# Minibinder changes against a Campylobacter alanine-zipper protein

The target is an alanine-zipper protein from Campylobacter, possibly a single domain of it. Its site combines hydrophobic helical surfaces with charged side chains and neighbouring loops.

Target sequence: MEKEQIIEVEIPNRLSGKMKRDGIERIARALPKATEDNMGDIPLWLLYDLAIVCYELNLQEELQKVLIEIQMNLEMKQEAKEMKIKADLAEQRAERAEQKAKEAKQIYQQAKSFMERMEKKYGV

Starting 93-residue minibinder: SKEELKELFEKLKNTDDDDEIKSLTRRMYDILKASGNLDDIQLVLNLFSDFAKEEGFDEVAEALDDIAKNRKGSIGSRIFMVVVVIYLFFRGR

Backbone model:
């Protein structure tokens, strides 16, 4: 195999039966938008249907391109999820640091007030 | 090969055999791919748009008309797009 990595994508077998009218119209509306720029702008749900068509028509070069686009789409989704987790953790750490700073400021204010009272009372 | 494309489309209109739909659609793809001719692609789009309108699939016909007007993308991607819609339509009706 030219690639060591196997793409394991579970593709629904919709085309083993007749597609409903609403499904055909939905796909027809999406295709012109998806092809205006390139295949990379095709939504994932449509990429699955394209893969099925390529497989059934034995369009192997096109199938490989569609499977690569599916894999890239899934990887970007995972990366976005990981970035969100990191951002949430960073926000949590910032909130804890802010709370600790408030507590330290309160302690400092109390100590400063005490030292000022001691200076007034016993100072010269 | 416009004559063959017209003949293939007529056969597509008159069959509900999934294996025949597959072989006819694959043959249309091969002809369009080999010719790389925008006129042949336009012929197929016109035949399909007219048939979709006749069958009451107005949104499919509108999408096909949009594909015909939009000349963006490679000839190969346009052929692929047309063939996908044909296959999905005839397998799904």
């Amino acid at each position: 195999m030219e690639k060591e990595q196997i793409i394991e994508v579970e593709i629904p077998n919709r085309l083993s039966g007749k597609m409903k009218r609403d499904g055909i119209e939905r796909i027809a509306r999406a295709l012109p938008k998806a092809t205006e720029d390139n295949m990379g702008d095709i939504p994932l749900w449509l990429l699955y249907d394209l893969a099925i068509v390529c497989y059934e028509l034995n369009l192997q070069e096109e199938l490989q391109k569609v499977l690569i686009e599916i894999q890239m789409n899934l990887e970007m989704k995972q990366e976005a999820k990981e970035m969100k987790i990191k951002a949430d953790l960073a926000e949590q750490r910032a909130e804890r640091a802010e709370q600790k700073a408030k507590e330290a400021k309160q302690i400092y204010q109390q100590a400063k007030s005490f030292m000022e009272r001691m200076e007034k009372k016993y100072g010269v | 090969s416009k004559e063959e494309l017209k003949e293939l489309f007529e056969k597509l209109k008159n069959t509900d055999d999934d294996d025949e739909i597959k072989s006819l659609t694959r043959r249309m793809y091969d002809i369009l791919k080999a010719s790389g001719n925008l006129d042949d692609i336009q012929l197929v789009l016109n035949l399909f748009s007219d048939f979709a309108k006749e069958e009451g699939f107005d949104e499919v016909a509108e999408a096909l008309d949009d594909i015909a007007k939009n000349r963006k993308g490679s000839i190969g991607s346009r052929i692929f797009m047309v063939v996908v819609v044909i296959y999905l339509f005839f397998r799904g009706r």

Target residues are always labelled as such below; all others belong to the binder. Initially, binder helix 5 lies against target Leu31, Leu50 and Val53, flanked by helix 2 near target Leu59 and helix 4 near target Ala28. All structures and binding changes come from a computational model that scores predicted interfaces, not from measurement.

## Design 1: Arg26 to Lys, Phe57 to His

Predicted affinity is about the same as at the start. Lys26 stays against target Leu59 but lacks arginine's hydrogen bonds to the backbone of target Leu57 and Asn58, while His57 adds one to target Arg21. Neither change is kept.

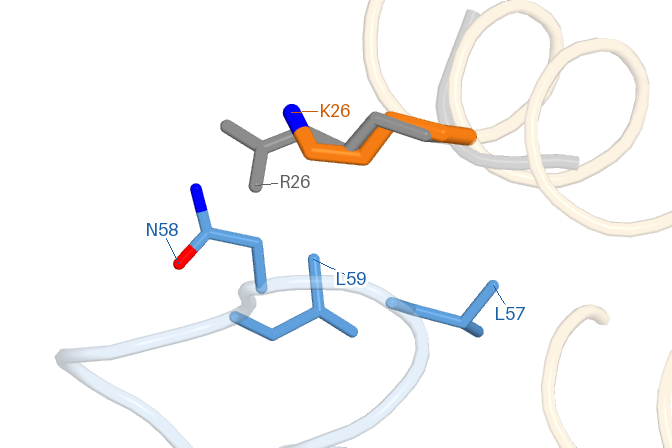
Arg26 to Lys beside target Leu57, Asn58 and Leu59, with the old side chain gray, the new orange and target residues blue. These views use one predicted model apiece and draw its polar contacts as dashes; the description keeps to bonds found in a majority of the models.

## Design 2: Glu59 to Ala, Met81 to Gln, Gly92 to Ser

This design is superior by the score, and all three changes carry forward. Ala59 gives up a salt bridge to target Arg29 but removes a like charge beside target Glu25. Gln81 and Ser92 hydrogen-bond to the backbone of target Leu31 and Met19, respectively. Less repulsion and the new bonds may both contribute.

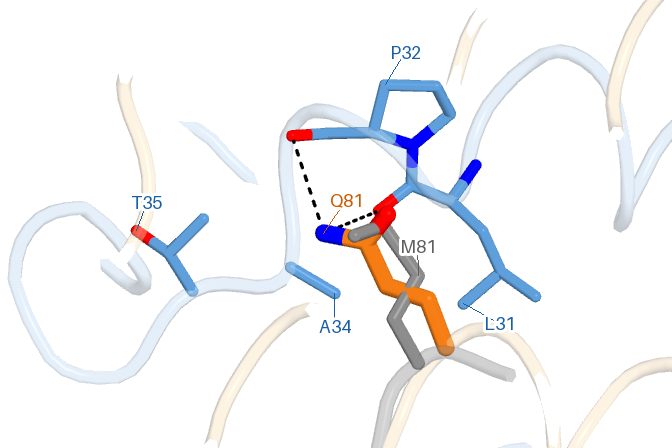
Met81 to Gln beside target Leu31, Pro32, Ala34 and Thr35.

## Design 3: Phe57 to Tyr, Val85 to Leu

Predicted affinity rises, making this the best design so far. Tyr57 rests on target Arg21 as phenylalanine did. The longer Leu85 reaches target Leu31 as well as Ala28, plausibly filling that hydrophobic patch better, though its effect is not isolated.

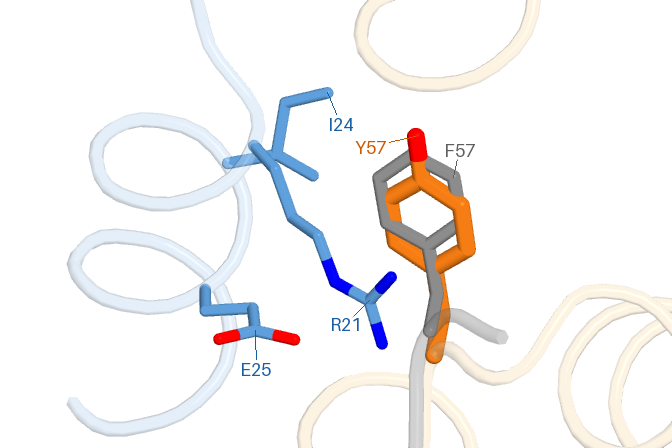
Phe57 to Tyr near target Arg21, Ile24 and Glu25.

## Design 4: Val60 to Gly, Ile67 to Leu, Arg93 to Val

The result is inferior by the score. Leu67 still meets target Pro32 and Val93 finds target Arg14, but Ala63 shifts off target Ala28 and Gly56 loses its backbone bond to target Arg21. Glycine at 60 may loosen helix 4.

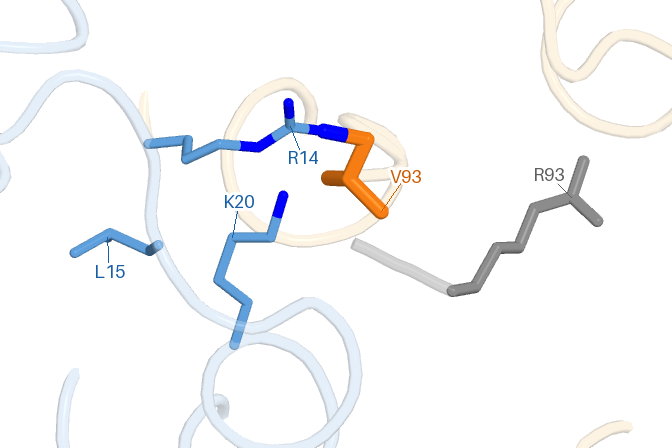
Arg93 to Val near target Arg14, Leu15 and Lys20, with the old binder overlaid on the new pose.

## Design 5: Tyr57 to Trp, Val83 to Ala, Tyr87 to Phe

Predicted affinity holds steady, so design 3 stays. Trp57 adds contact with target Ile24, and position 83 remains marginal. Phe87 preserves the ring's packing without the hydrogen bond to target Glu56, whose salt bridge passes from Arg91 to Lys22. The hydroxyl at 87 seems dispensable here.

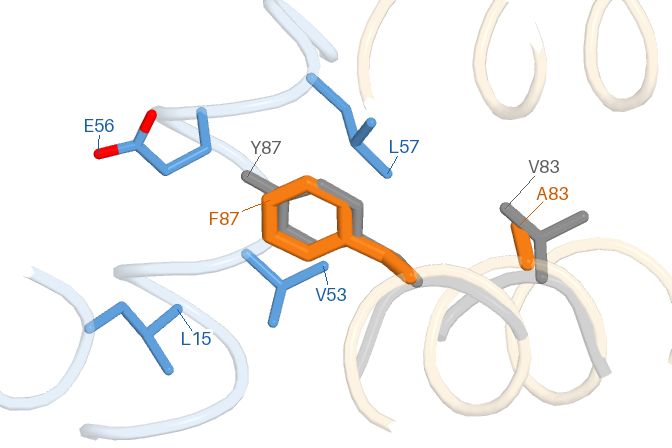
Tyr87 to Phe and Val83 to Ala near target Val53, Glu56 and Leu57.

## Design 6: Tyr29 to Ile, Asp58 to Leu, Tyr87 to His

Predicted affinity falls. In helix 2, Ile29 cannot make tyrosine's hydrogen bond to target Glu62. The smaller His87 still bonds to target Glu56 but no longer packs against it. Either loss could matter, while position 58 hardly reaches the target.

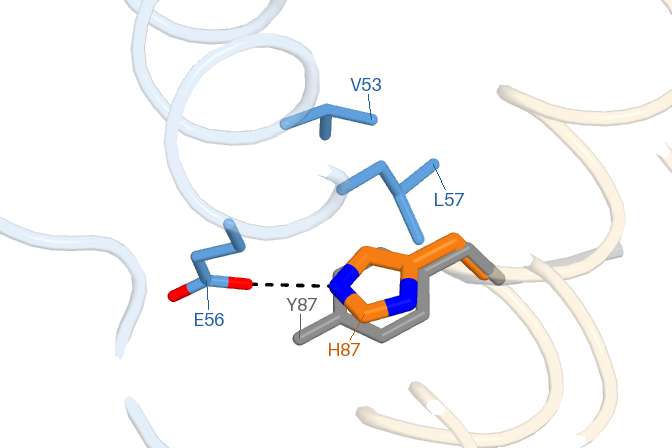
Tyr87 to His beside target Val53, Glu56 and Leu57.

## Design 7: Asp66 to Lys, Arg71 to Lys, Leu88 to Ala

By the score, this set is inferior. Alanine is too short to reproduce Leu88's contacts with target Leu15, Ile27 and Val53, and probably leaves a hydrophobic gap. Contacts at 66 and 71 are essentially unchanged.

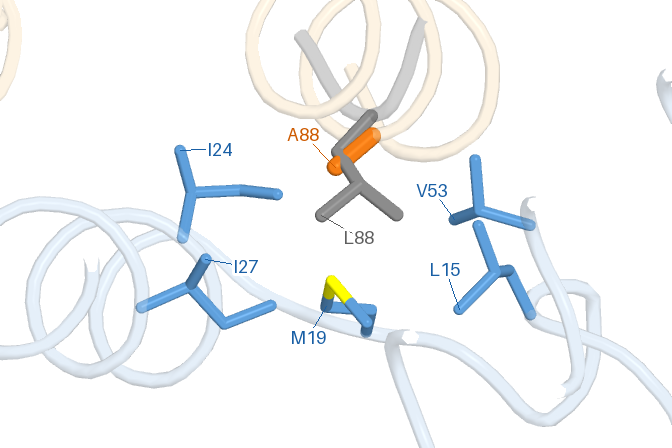
Leu88 to Ala among target Leu15, Met19, Ile24, Ile27 and Val53.

## Design 8: Tyr57 to Phe, Val60 to Leu, Gln81 to Leu

Together these changes lower predicted affinity. Leu81 still touches target Leu31 but has no amide to bond with the backbone of target Leu31, Pro32 and Ala34. Extra packing from Phe57 and Leu60 apparently does not compensate.

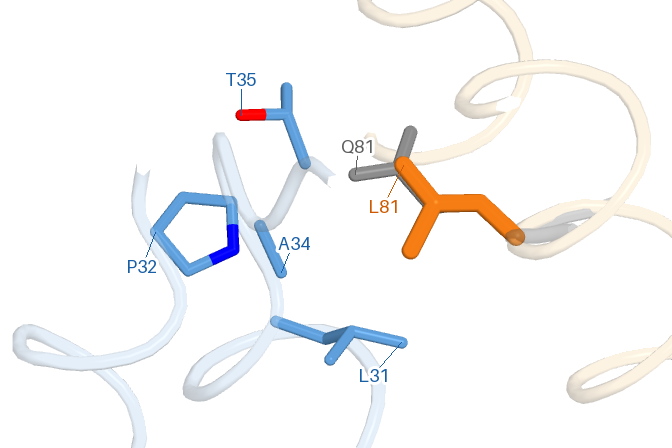
Gln81 to Leu beside target Leu31, Pro32 and Ala34.

## Design 9: Lys22 to Tyr, Gln81 to Tyr, Arg91 to Val

The design scores as inferior. Tyr22 gains packing on target Glu56 and Leu57, but Tyr81 loses glutamine's bonds to the target backbone. Val91 also gives up hydrogen bonds to target Leu15 and Lys18 and the salt bridge to target Glu56, so the cause may be shared.

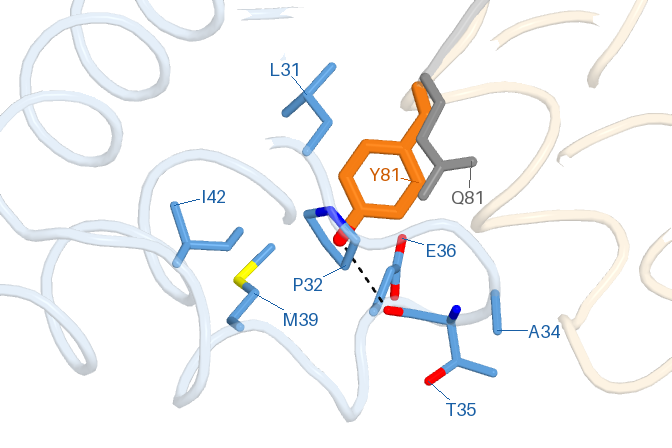
Gln81 to Tyr near target Leu31, Pro32, Ala34 and Thr35.

## Design 10: Gly76 to Ser, Ser77 to Met

Little changes in predicted affinity, and neither change is kept. Near the start of helix 5, position 76 has no lasting target contact either way. Met77 trades serine's packing on target Thr35 for glancing contacts around target Glu36 and Met39.

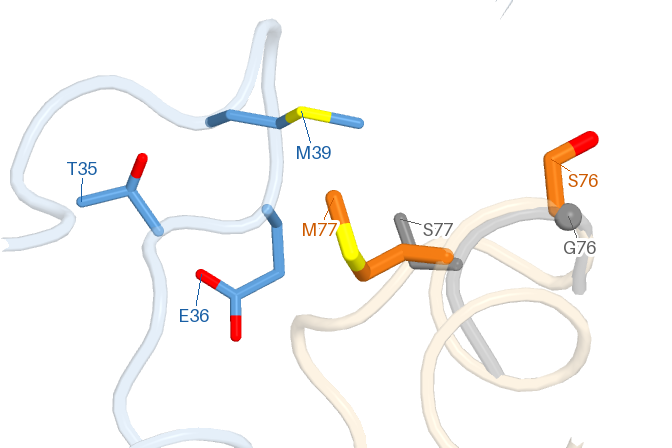
Ser77 to Met and Gly76 to Ser near target Thr35, Glu36 and Met39.

## Design 11: Arg26 to Phe, Ile67 to Thr, Arg91 to Met

Predicted affinity falls sharply. Replacing both arginines removes their hydrogen bonds to the target backbone and the salt bridge to target Glu56. The smaller, polar Thr67 only grazes target Pro32. Weakening three separate patches at once may explain the size of the drop.

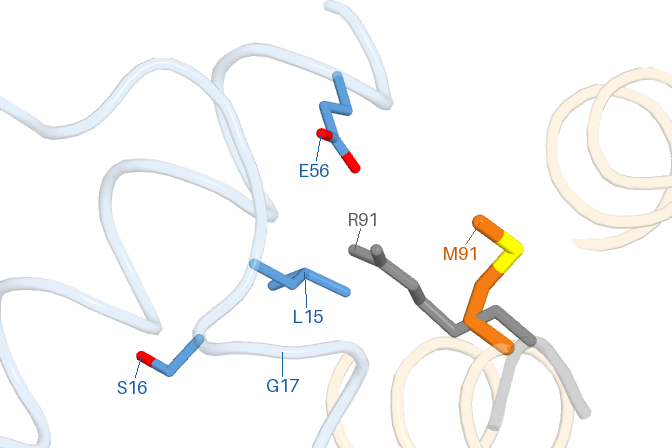
Arg91 to Met near target Leu15, Gly17 and Glu56.

## Design 12: Arg26 to Lys, Ala63 to Asp, Tyr87 to Leu

This combination is far inferior by the score. The binder cannot be placed reliably, so its new contacts are unknown. Since Lys26 is tolerated in design 1, suspicion falls on putting a charge where Ala63 met target Ala28, or on losing the ring at 87.

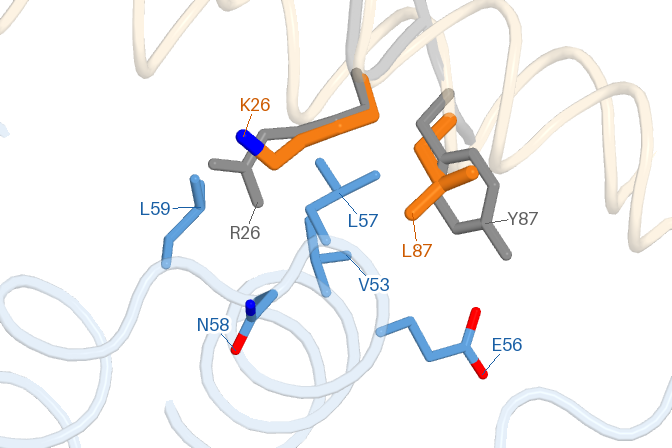
Tyr87 to Leu and Arg26 to Lys with target Val53, Glu56, Leu57 and Leu59.

## Design 13: Arg26 to Lys, Ser77 to Met

The pair scores about level with design 3, which stays. Lys26 replaces arginine's backbone bonds with packing on target Asn58, and Met77 moves from target Thr35 to target Met39. Those bonds from Arg26 again appear nonessential.

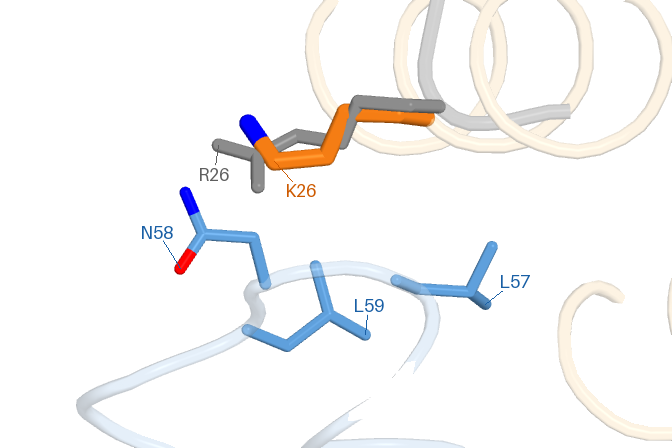
Arg26 to Lys beside target Leu57, Asn58 and Leu59.

## Design 14: Ile41 to Val, Gly73 to Lys, Ser77 to Met

Predicted affinity rises, and this becomes the best design so far. From a loop where glycine made little contact, Lys73 hydrogen-bonds to the backbone of target Pro32 and Ala34. Met77 lies against target Glu36, while Val41 has no steady target contact. Met77 brings no gain in designs 10 and 13, so Lys73 is the likeliest contributor, though untested alone.

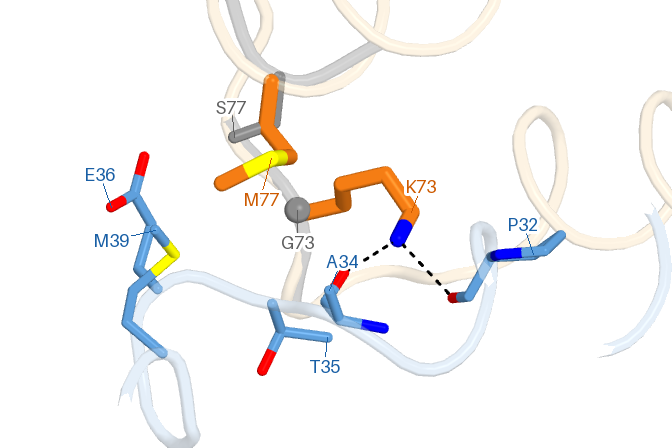
Ser77 to Met and Gly73 to Lys near target Pro32, Ala34 and Glu36.

## Design 15: Tyr57 to Phe, Ala59 to Gln, Tyr87 to Val

Against design 14, this is inferior by the score. Val87 keeps contact with target Val53 and Leu57 but neither packs against nor bonds to target Glu56. That loss may outweigh the new contacts of Phe57 with target Ile24 and Gln59 with target Arg29.

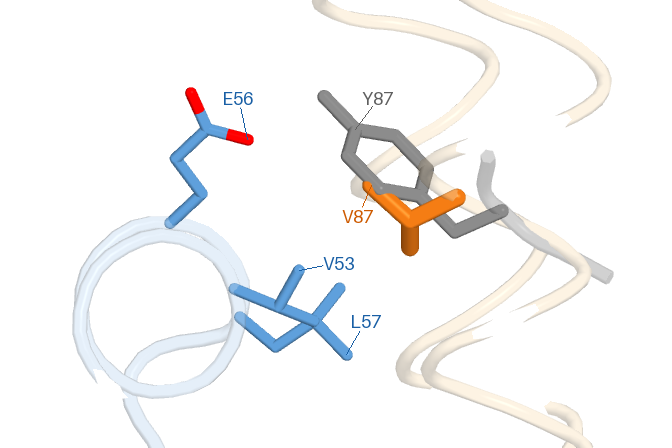
Tyr87 to Val beside target Val53, Glu56 and Leu57.

## Design 16: Tyr29 to Thr, Lys73 to Tyr, Gln81 to Phe

Here predicted affinity falls. Thr29 loses the hydrogen bond to target Glu62, Tyr73 retains only the bond to target Pro32, and Phe81 packs against target Leu31 and Ala34 without bonding. Aromatic bulk seems a poor substitute for polar contacts along this stretch of target backbone.

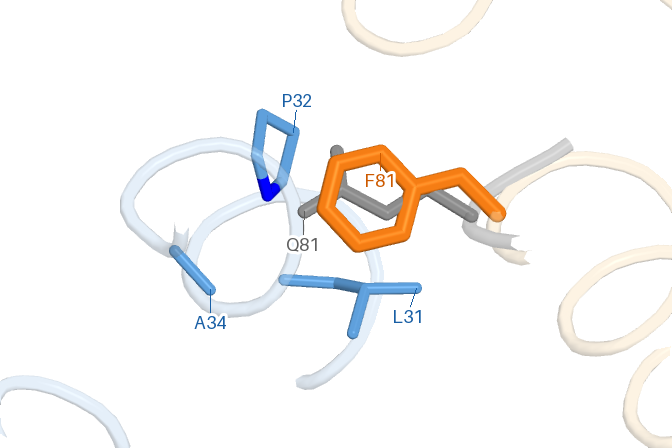
Gln81 to Phe beside target Leu31, Pro32 and Ala34.

## Design 17: Leu88 to Val, Arg91 to Pro, Arg93 to Lys

The score is about unchanged, and design 14 stays. Val88 meets target Met19 instead of target Leu15, Ile27 and Val53. Pro91 rests on target Lys18 without arginine's hydrogen bonds or salt bridge, and Lys93 loses the backbone bond to that same residue. The contacts do not explain why these losses are tolerated.

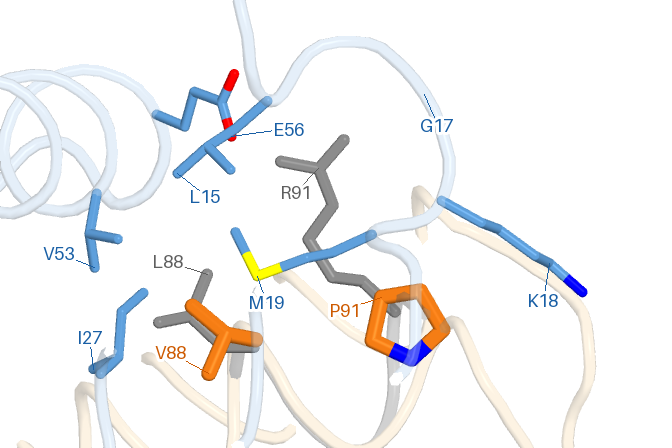
Leu88 to Val and Arg91 to Pro near target Leu15, Lys18, Met19 and Glu56.

## Design 18: Lys72 to Asp, Phe80 to Tyr, Ser92 to Asp

Predicted affinity falls with these changes. The more polar Tyr80 loses contact with target Leu50, while Asp92 keeps serine's bond to target Met19. Asp72 replaces a positive charge near target Glu36 and Asp37 with a negative one. Poorer packing or charge repulsion could be responsible.

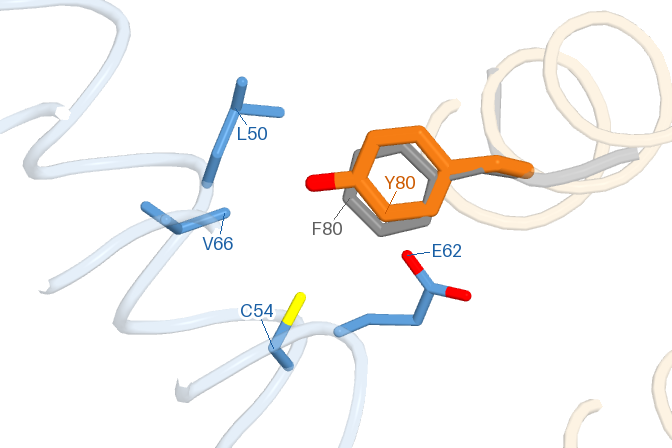
Phe80 to Tyr among target Leu50, Cys54, Glu62 and Val66.

## The resulting design and what the target wants

Design 14 is the best overall, far superior to the start by the score. It carries Val41, Tyr57, Ala59, Lys73, Met77, Gln81, Leu85 and Ser92.

Final sequence: SKEELKELFEKLKNTDDDDEIKSLTRRMYDILKASGNLDDVQLVLNLFSDFAKEEGYDAVAEALDDIAKNRKKSIGMRIFQVVVLIYLFFRSR

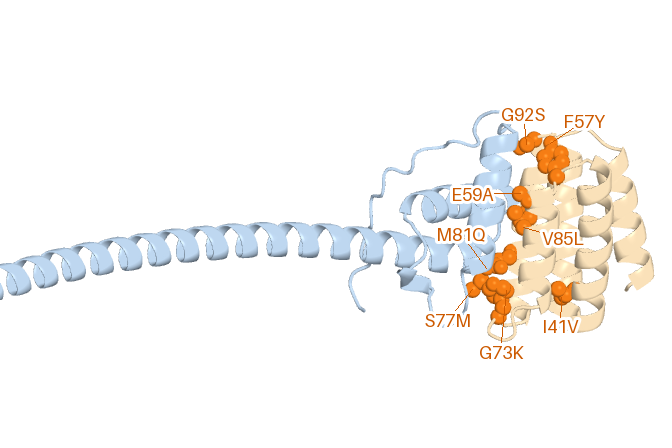
The final complex, with the target pale blue, the binder pale orange and side chains that differ from the start as orange spheres.

The predictions favor a hydrophobic face on helix 5: Phe80 against target Leu50, Val84 and Leu85 against target Leu31, tyrosine or phenylalanine at 87 over target Val53 and Leu57, and something larger than alanine at 88.

Around that face, they favor hydrogen-bond donors that reach the target backbone, namely Lys73 and Gln81 around target Leu31 to Ala34, and Ser92 at target Met19. They also favor Tyr29 beside target Glu62 and small, uncharged residues at 59 and 63. Arg26 and Arg91 make polar contacts, yet each can be replaced in some combinations without predicted loss.

Changes to avoid, on these predictions, are leucine or aromatics at 81, smaller side chains at 29, glycine at 60 and aspartate at 63 or 72. Each comes bundled with other changes, so these preferences remain inferences.